The target is a putative toxin-antitoxin system antitoxin component of the TIGR02293 family, from Piscirickettsiaceae.

Target sequence, possibly a single domain: MGTVIDTSVWSVADIPRGGLRLLNEVERGFKHSTLKRVAEYSGVSQQSLIESLGLNRSTYNRRASVGRLNQDESDRLYRFTEVLSSAIELFEGDKLAAKNWLQSPVKGLGDRAPIDLIKTQAGSEMVLRLIGRLEDGVFT

Starting nanobody, numbered sequentially along the chain: QVQLVETGGGLVQPGGSLRLSCTASGFTLIDHAVTWYRQAPGKQRELVAVILKGGIGTNYTDSVRGRFTISRDNTKNMVYLQMNSLKPEDTAVYYCNVRKLDSWGQGTQVTVSS

Predicted structure:
């Protein structure tokens, strides 16, 4: 295997881990480049990620001149990043397996793909809860 | 130290079936996610199937979904890939992998040809 060791999505995308730093960065809006970094890390195209988050494409494109996403866009990207991070952990660091799972019909989600459920907080929580159940089932 | 060995490859006609096996020495497969990858000549390795720790969760790449089944036998410390309805496109060297340990086998050749 190659010698490059992947860092976490949080580090690669420059998203603060928790606390007031995270809250302030979400309220300020993540850097516009953050979505691109998360997309590249995950292997999901920018277009697909924008659609999966339910973002408006033309509004997102206009954000480039401002340099930052707005608060709602940042919060949605944060929620996806949580799901992505958890899925990668479920697959023991295998990003390709995690990406494949996120895009696959999953019986525990009514045969919907996890990536199709992240437009809402309820959907994101549902996916995170399933990941937790899958991890707990291995340990029982 | 940590070793994976793939077996069960061979030459088969289109529409045929093969069962690949992955065995481990130096560790217990039930404690890890196990992934099958394949690599055709001149191409990058691609994901085929994955089975999560404990054997409950599985997933597949779209091109094999419904034709391939990944499973494990914890009493034998083995993981299997049952390949049905094989197509010429499935011709490749198949590898099992435990990503957390960065452990790969030497692979087993599957050739689907009339």
């Amino acid at each position: 295997m190659g010698t490059v060791i992947d860092t976490s999505v949080w580090s690669v995308a420059d998203i603060p881990r928790g606390g007031l730093r995270l809250l302030n960065e979400v309220e300020r809006g993540f850097k516009h480049s953050t979505l691109k970094r998360v997309a590249e890390y995950s292997g999901v195209s920018q277009q697909s990620l924008i659609e999966s988050l339910g973002l408006n494409r033309s509004t997102y494109n206009r954000r480039a001149s401002v340099g930052r996403l707005n608060q709602d866009e940042s919060d949605r990207l944060y929620r996806f990043t949580e799901v992505l991070s958890s899925a990668i952990e479920l697959f023991e660091g295998d990003k390709l397996a995690a990406k494949n799972w996120l895009q696959s019909p999953v019986k525990g989600l009514g045969d919907r793909a996890p990536i199709d459920l992240i437009k809402t907080q309820a959907g994101s929580e549902m996916v995170l809860r399933l990941i937790g159940r899958l991890e707990d089932g291995v340990f029982t | 130290q940590v070793q994976l060995v793939e077996t069960g490859g061979g030459l088969v006609q289109p529409g045929g079936s093969l069962r690949l096996s992955c065995t481990a020495s130096g560790f217990t497969l039930i404690d890890h996610a196990v992934t099958w990858y394949r690599q055709a000549p001149g191409k990058q390795r691609e994901l085929v199937a994955v089975i999560l720790k404990g054997g409950i969760g599985t997933n597949y790449t779209d091109s094999v979904r419904g034709r391939f089944t990944i499973s494990r036998d914890n009493t034998k410390n083995m993981v299997y890939l049952q390949m049905n309805s094989l197509k010429p496109e499935d011709t490749a060297v198949y590898y099992c992998n435990v990503r957390k340990l960065d452990s790969w086998g030497q692979g087993t050749q599957v050739t689907v040809s009339s």

Every structure and outcome here reflects how a computational model sees the interface, and none comes from a laboratory measurement.

## Design 1: Ala33Trp

Ala33Trp, in the binder's CDR1, scores far below the starting nanobody, which remains the incumbent. Ala33 rests against target Glu92 and hydrogen-bonds to it through the backbone. With tryptophan, the model finds no reliable binding arrangement, suggesting that there is too little room for the indole ring.

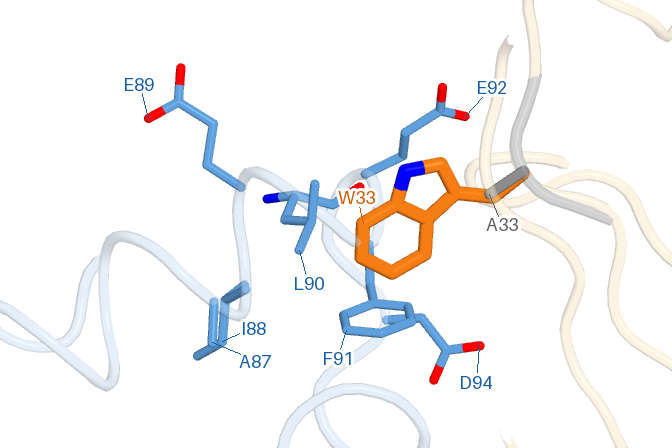
Ala33Trp is overlaid on the incumbent's pose near target Phe91 and Glu92, with the old side chain gray, the new one orange and target residues blue. Here and below, any dashes link polar atoms that lie close in one sampled model; the text goes by what most predictions agree on, which may be fewer bonds.

## Design 2: Ala33Pro

Ala33Pro is predicted to improve binding and is carried forward. Proline has no amide hydrogen and gives up the backbone bond to target Glu92, but its compact ring lies against both Phe91 and Glu92. Elsewhere, binder His32 gains packing and a hydrogen bond with Glu92, and binder Lys53 bonds to the backbone of target Glu135. These gains plausibly outweigh the loss.

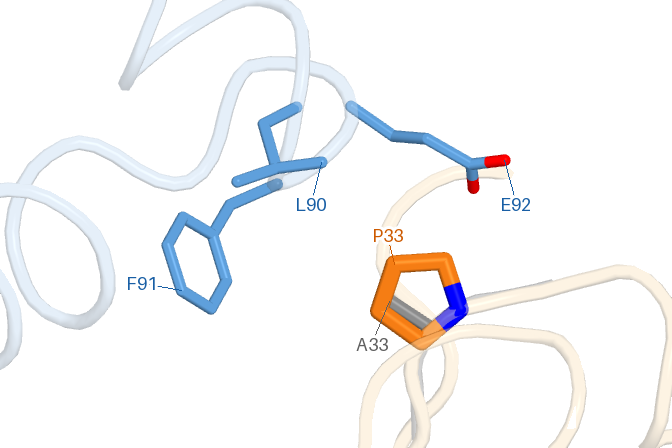
Ala33Pro is shown beside target Leu90, Phe91 and Glu92.

## Design 3: Asp31Asn

Asp31Asn, in CDR1, scores about level with the incumbent and is not kept. Either side chain only grazes target Glu92, which may explain why removing the negative charge matters so little. Binder Ile56 loses contact with target Gly137 at no evident cost.

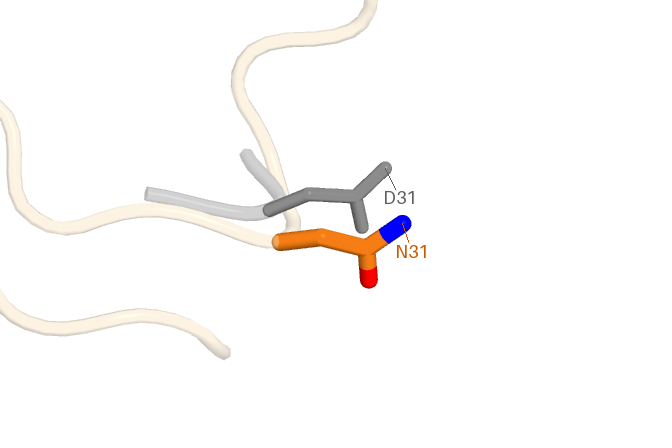
Asp31Asn appears with no target residue near enough to draw.

## Design 4: His32Tyr

His32Tyr makes a much poorer predicted binder. In the incumbent, this CDR1 histidine sits against target Glu92 and hydrogen-bonds to it, whereas the variant cannot be placed with confidence. Tyrosine can also donate a hydrogen bond, but its greater length probably does not fit the same geometry.

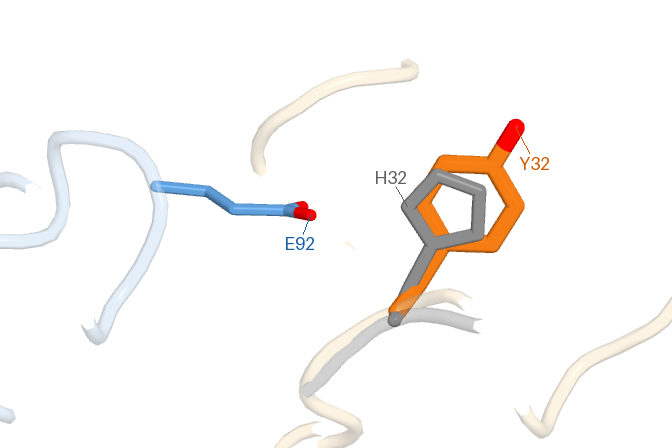
His32Tyr is overlaid on the incumbent's pose beside target Glu92.

## Design 5: Thr35Ser, Gly57Ala and Arg99Lys

Together, Thr35Ser, Gly57Ala and Arg99Lys score above the incumbent, and all three are carried forward. In CDR1, Ser35 brushes target Asp94 much as threonine does. In CDR2, Ala57 just reaches target Leu134, where glycine has no consistent contact. In CDR3, Lys99 keeps a positive charge against target Asp94 and adds contact with Gly93. The gain cannot be assigned to any one change.

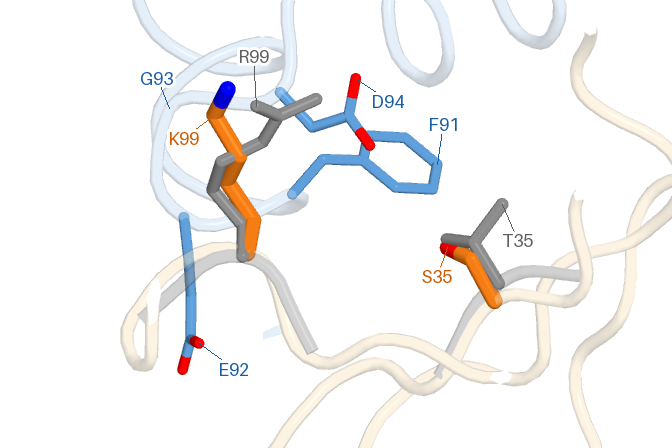
Arg99Lys and Thr35Ser are shown with target Glu92, Gly93 and Asp94.

## Design 6: Lys53His

Lys53His, in CDR2, is predicted to impair binding severely. Lysine lies along target Glu135 and hydrogen-bonds to its backbone, while histidine only skims Leu90, Leu134 and Glu135. Packing also disappears between binder His32 and target Glu92, and between binder Arg65 and target Pro105. The shorter, mostly neutral histidine seems unable to replace lysine's far-reaching amino group.

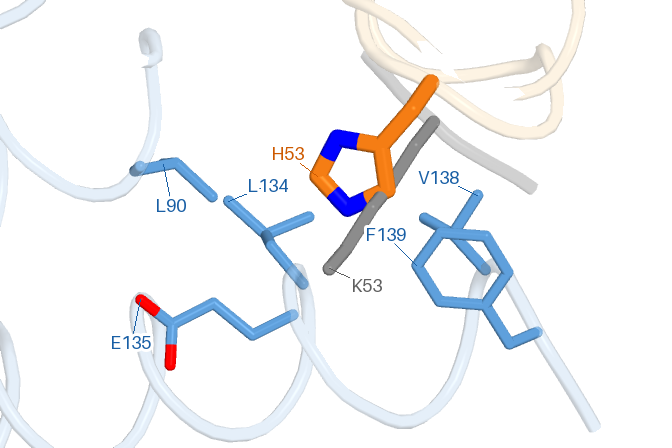
Lys53His is shown among target Leu90, Leu134 and Glu135.

## Design 7: Pro33Tyr, Val50Lys and Ile56Tyr

The combination of Pro33Tyr, Val50Lys and Ile56Tyr scores far below the incumbent. Before the changes, Pro33 and the CDR2 residue Val50 both meet target Phe91, and Ile56, also in CDR2, meets target Phe139. Afterward no dependable complex emerges. Added bulk or a charge beside Phe91 could be responsible, but the effects cannot be separated.

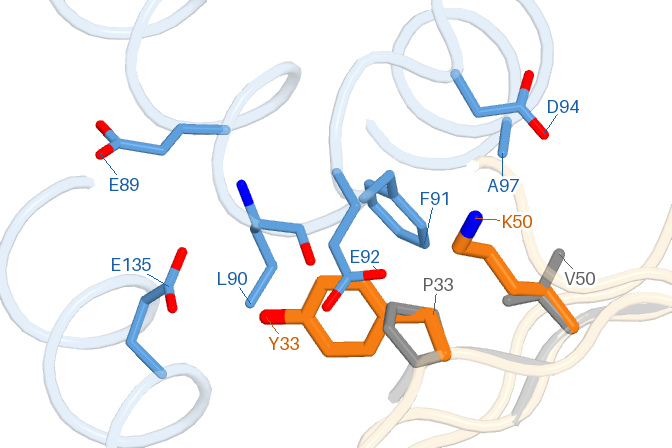
Pro33Tyr and Val50Lys are overlaid on the incumbent's pose near target Phe91, Glu92 and Ala97.

## Design 8: Asn59Phe

With Asn59Phe in CDR2, the nanobody is a poorer predicted binder. Asparagine contacts target Trp101 and hydrogen-bonds to Ser104. Phenylalanine lies against Asn100 and Trp101 but cannot form that bond, and binder Leu47 loses contact with target Leu96. Extra nonpolar surface appears to be a poor exchange for the polar link.

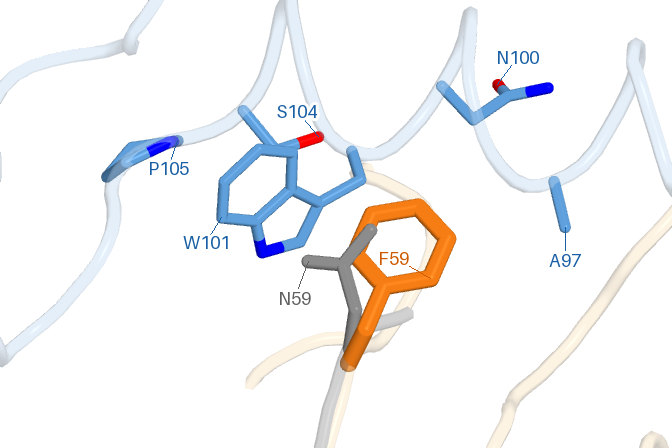
Asn59Phe is shown with target Asn100, Trp101 and Ser104.

## Design 9: His32Trp

His32Trp scores far below the incumbent. Histidine supplies packing and a hydrogen bond at target Glu92, and the tryptophan variant has no trustworthy placement. Taken with the tyrosine result, this suggests that an aromatic ring with a donor group is insufficient, and that histidine's small size matters.

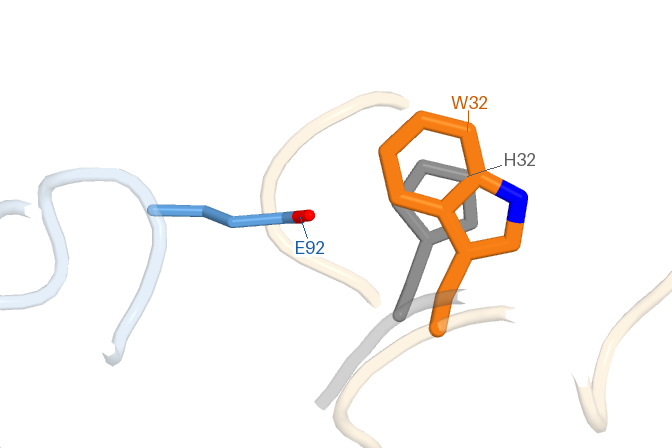
His32Trp is overlaid on the incumbent's pose next to target Glu92.

## Design 10: Lys53Tyr

Lys53Tyr yields a much poorer predicted binder. Tyrosine settles against target Phe139, abandoning lysine's packing and hydrogen bond at Glu135. Binder Ile56 loses its own contact with Phe139, and binder Arg65 loses target Pro105. Both replacements of Lys53 forfeit the Glu135 bond, which points to that bond as important.

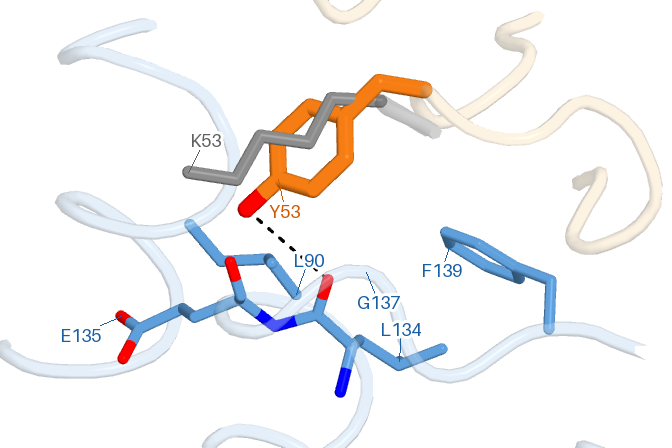
Lys53Tyr is shown near target Glu135 and Phe139.

## Design 11: Asp31Asn, Pro33Phe and Ile56Met

Asp31Asn, Pro33Phe and Ile56Met are jointly predicted to impair binding greatly. The incumbent holds Pro33 against target Phe91 and Glu92, and Ile56 against target Phe139, but the variant's position is uncertain. The peripheral Asp31Asn is about neutral alone in design 3. By analogy with tryptophan, phenylalanine at 33 is a suspect, although Ile56Met may contribute.

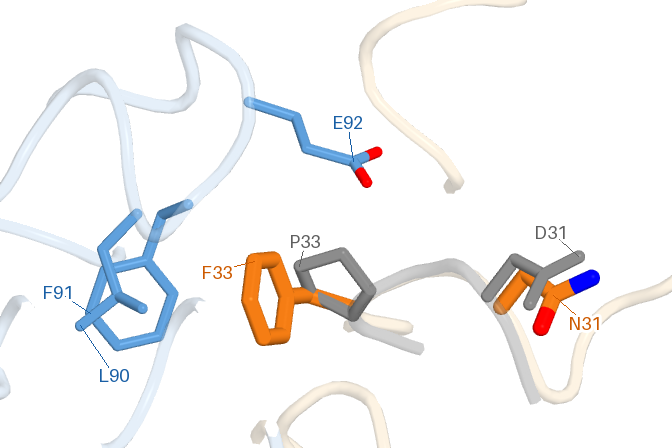
Pro33Phe and Asp31Asn are shown with target Leu90, Phe91 and Glu92.

## Design 12: Gly54Arg

Gly54Arg, in CDR2, gives a better predicted binder, which becomes the incumbent. Glycine makes no lasting contact, while arginine lightly brushes target Asp136, Gly137 and Phe139. Binder Ile56 gains contact with target Leu134, although binder Leu47 loses target Leu96. Attraction to the acidic Asp136 or a better-seated loop might account for the gain, but such faint contacts leave the cause open.

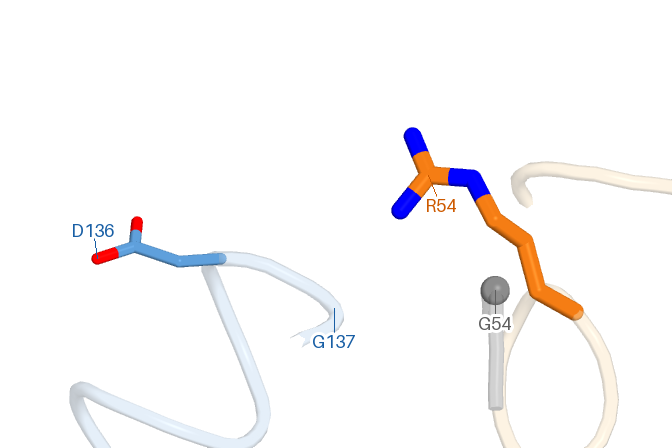
Gly54Arg is shown beside target Asp136 and Gly137.

## Design 13: Leu52Glu

Leu52Glu, in CDR2, scores far below the incumbent. Leucine nestles into a hydrophobic patch formed by target Leu90, Phe91 and Leu134, and with glutamate the model reaches no convincing complex. Burying a carboxylate means stripping away its water, a cost that this nonpolar patch is unlikely to repay.

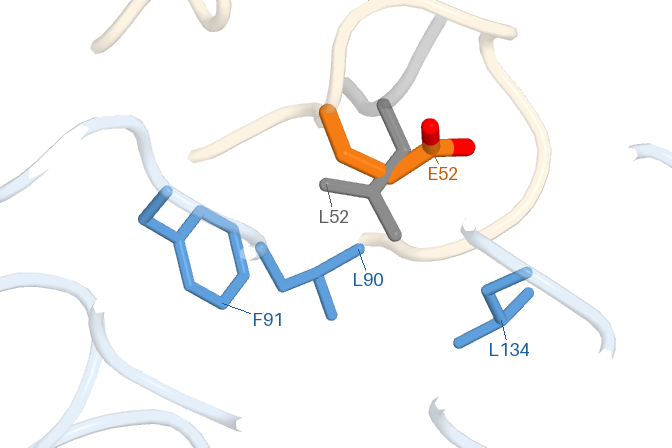
Leu52Glu is shown with target Leu90, Phe91 and Leu134.

## Design 14: Asn59Met

Asn59Met is predicted to impair binding. Like phenylalanine, methionine contacts target Asn100 and Trp101 while losing asparagine's hydrogen bond to Ser104. Since a flexible chain and a rigid ring both fall short, the missing polar group is a likelier explanation than shape alone.

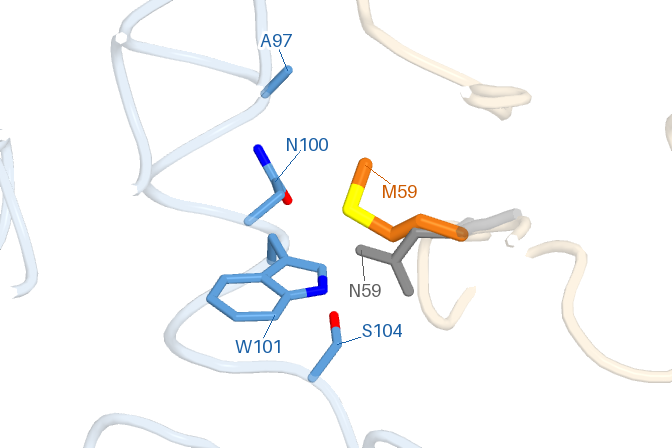
Asn59Met is shown near target Asn100, Trp101 and Ser104.

## Design 15: Pro33Met

Pro33Met scores below the incumbent. Methionine retains the contacts with target Phe91 and Glu92 and restores the backbone hydrogen bond seen with alanine. However, binder His32 loses both its bond and its packing at Glu92, and binder Lys53 loses packing at target Glu135. Proline's advantage may therefore lie in how it positions other binder residues.

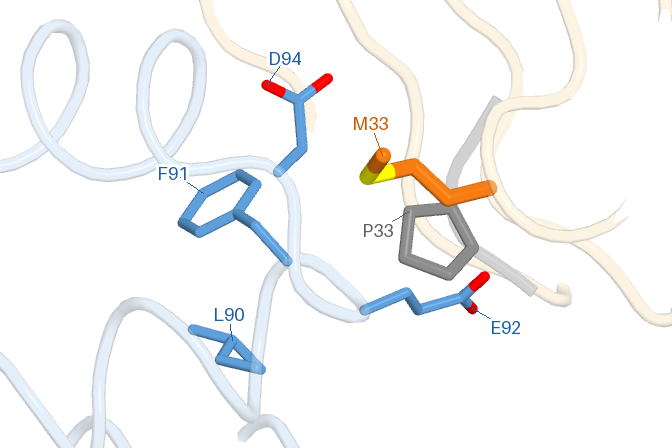
Pro33Met is shown beside target Phe91 and Glu92.

## Design 16: Arg54Met, Gly55Ala and Ile56Asn

The CDR2 changes Arg54Met, Gly55Ala and Ile56Asn produce a poorer predicted binder. In the incumbent, Ile56 lies against target Leu134, Gly137 and Phe139, while Arg54 and Gly55 make glancing contacts nearby. None of the replacements engages the target consistently. Losing isoleucine's hydrophobic packing is a plausible cause, though this design does not isolate it.

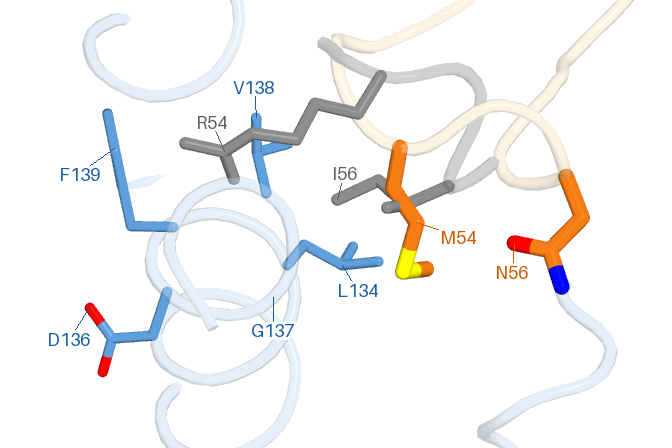
Ile56Asn and Arg54Met are shown with target Leu134, Asp136, Gly137 and Phe139.

## Design 17: Val50Ile

Val50Ile is predicted to impair binding sharply. Both side chains meet target Phe91, so the contacts do not explain the result. The site may simply be too tight for one more carbon.

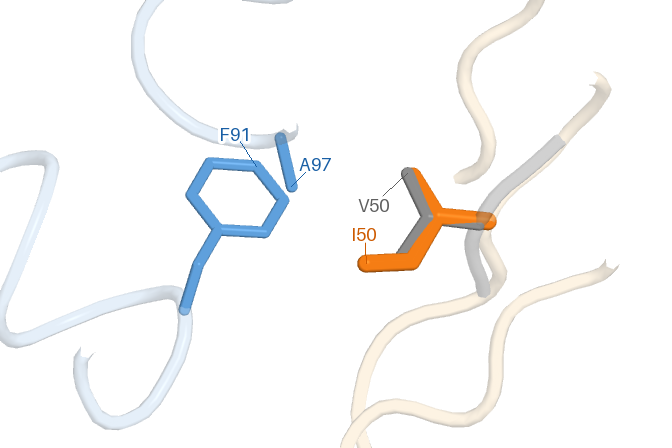
Val50Ile is shown with target Phe91 and Ala97.

## Design 18: Leu52Phe, Arg54Ile and Ile56Leu

The design carrying Leu52Phe, Arg54Ile and Ile56Leu scores below the incumbent. Phe52 keeps leucine's partners and also reaches target Trp101, and Ile54 rests on target Gly137 in place of arginine's light contacts. Leu56, however, loses isoleucine's hold on target Leu134, Gly137 and Phe139. The new contacts apparently do not compensate, although no single change can be blamed.

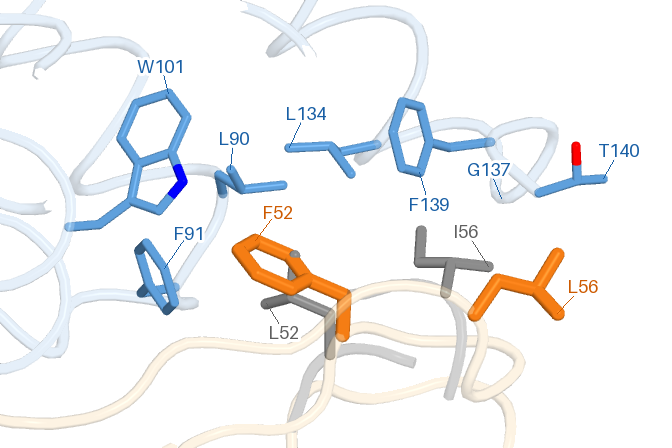
Leu52Phe and Ile56Leu are shown among target Phe91, Trp101, Leu134 and Phe139.

## What the target wants from a binder

The best overall is design 12, which carries Ala33Pro, Thr35Ser, Gly54Arg, Gly57Ala and Arg99Lys. It scores far above the starting nanobody, and its interface is predicted with confidence.

Final sequence: QVQLVETGGGLVQPGGSLRLSCTASGFTLIDHPVSWYRQAPGKQRELVAVILKRGIATNYTDSVRGRFTISRDNTKNMVYLQMNSLKPEDTAVYYCNVKKLDSWGQGTQVTVSS

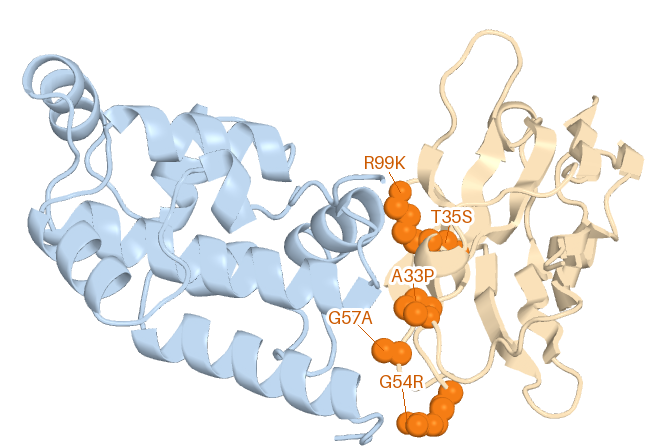
The whole final complex is shown with the target pale blue, the binder pale orange and the side chains that differ from the start as orange spheres.

The predictions favor closely fitted nonpolar side chains around target Phe91: proline at binder position 33, valine at 50 and leucine at 52. Binder Ile56 extends this surface to target Leu134, Gly137 and Phe139, although its replacements are tested only in combinations.

Around that core, they favor specific polar partners: binder His32 for target Glu92, Lys53 for the backbone of target Glu135, and Asn59 for target Ser104. Arginine is preferred to glycine at 54, while Ser35, Ala57 and Lys99 are supported only as a group. The binder's framework adds hydrogen bonds from Tyr37, the Tyr60 backbone and Arg65 to target Asp94, Asn100 and Ser104, respectively, and binder Leu47 and Lys100 add packing. Alternatives at these positions remain untested.

The predictions disfavor larger rings at 32, bulky residues at 33, a negative charge at 52, aromatic replacements for Lys53 and nonpolar replacements for Asn59. At position 50, even the small step from valine to isoleucine carries a large predicted cost.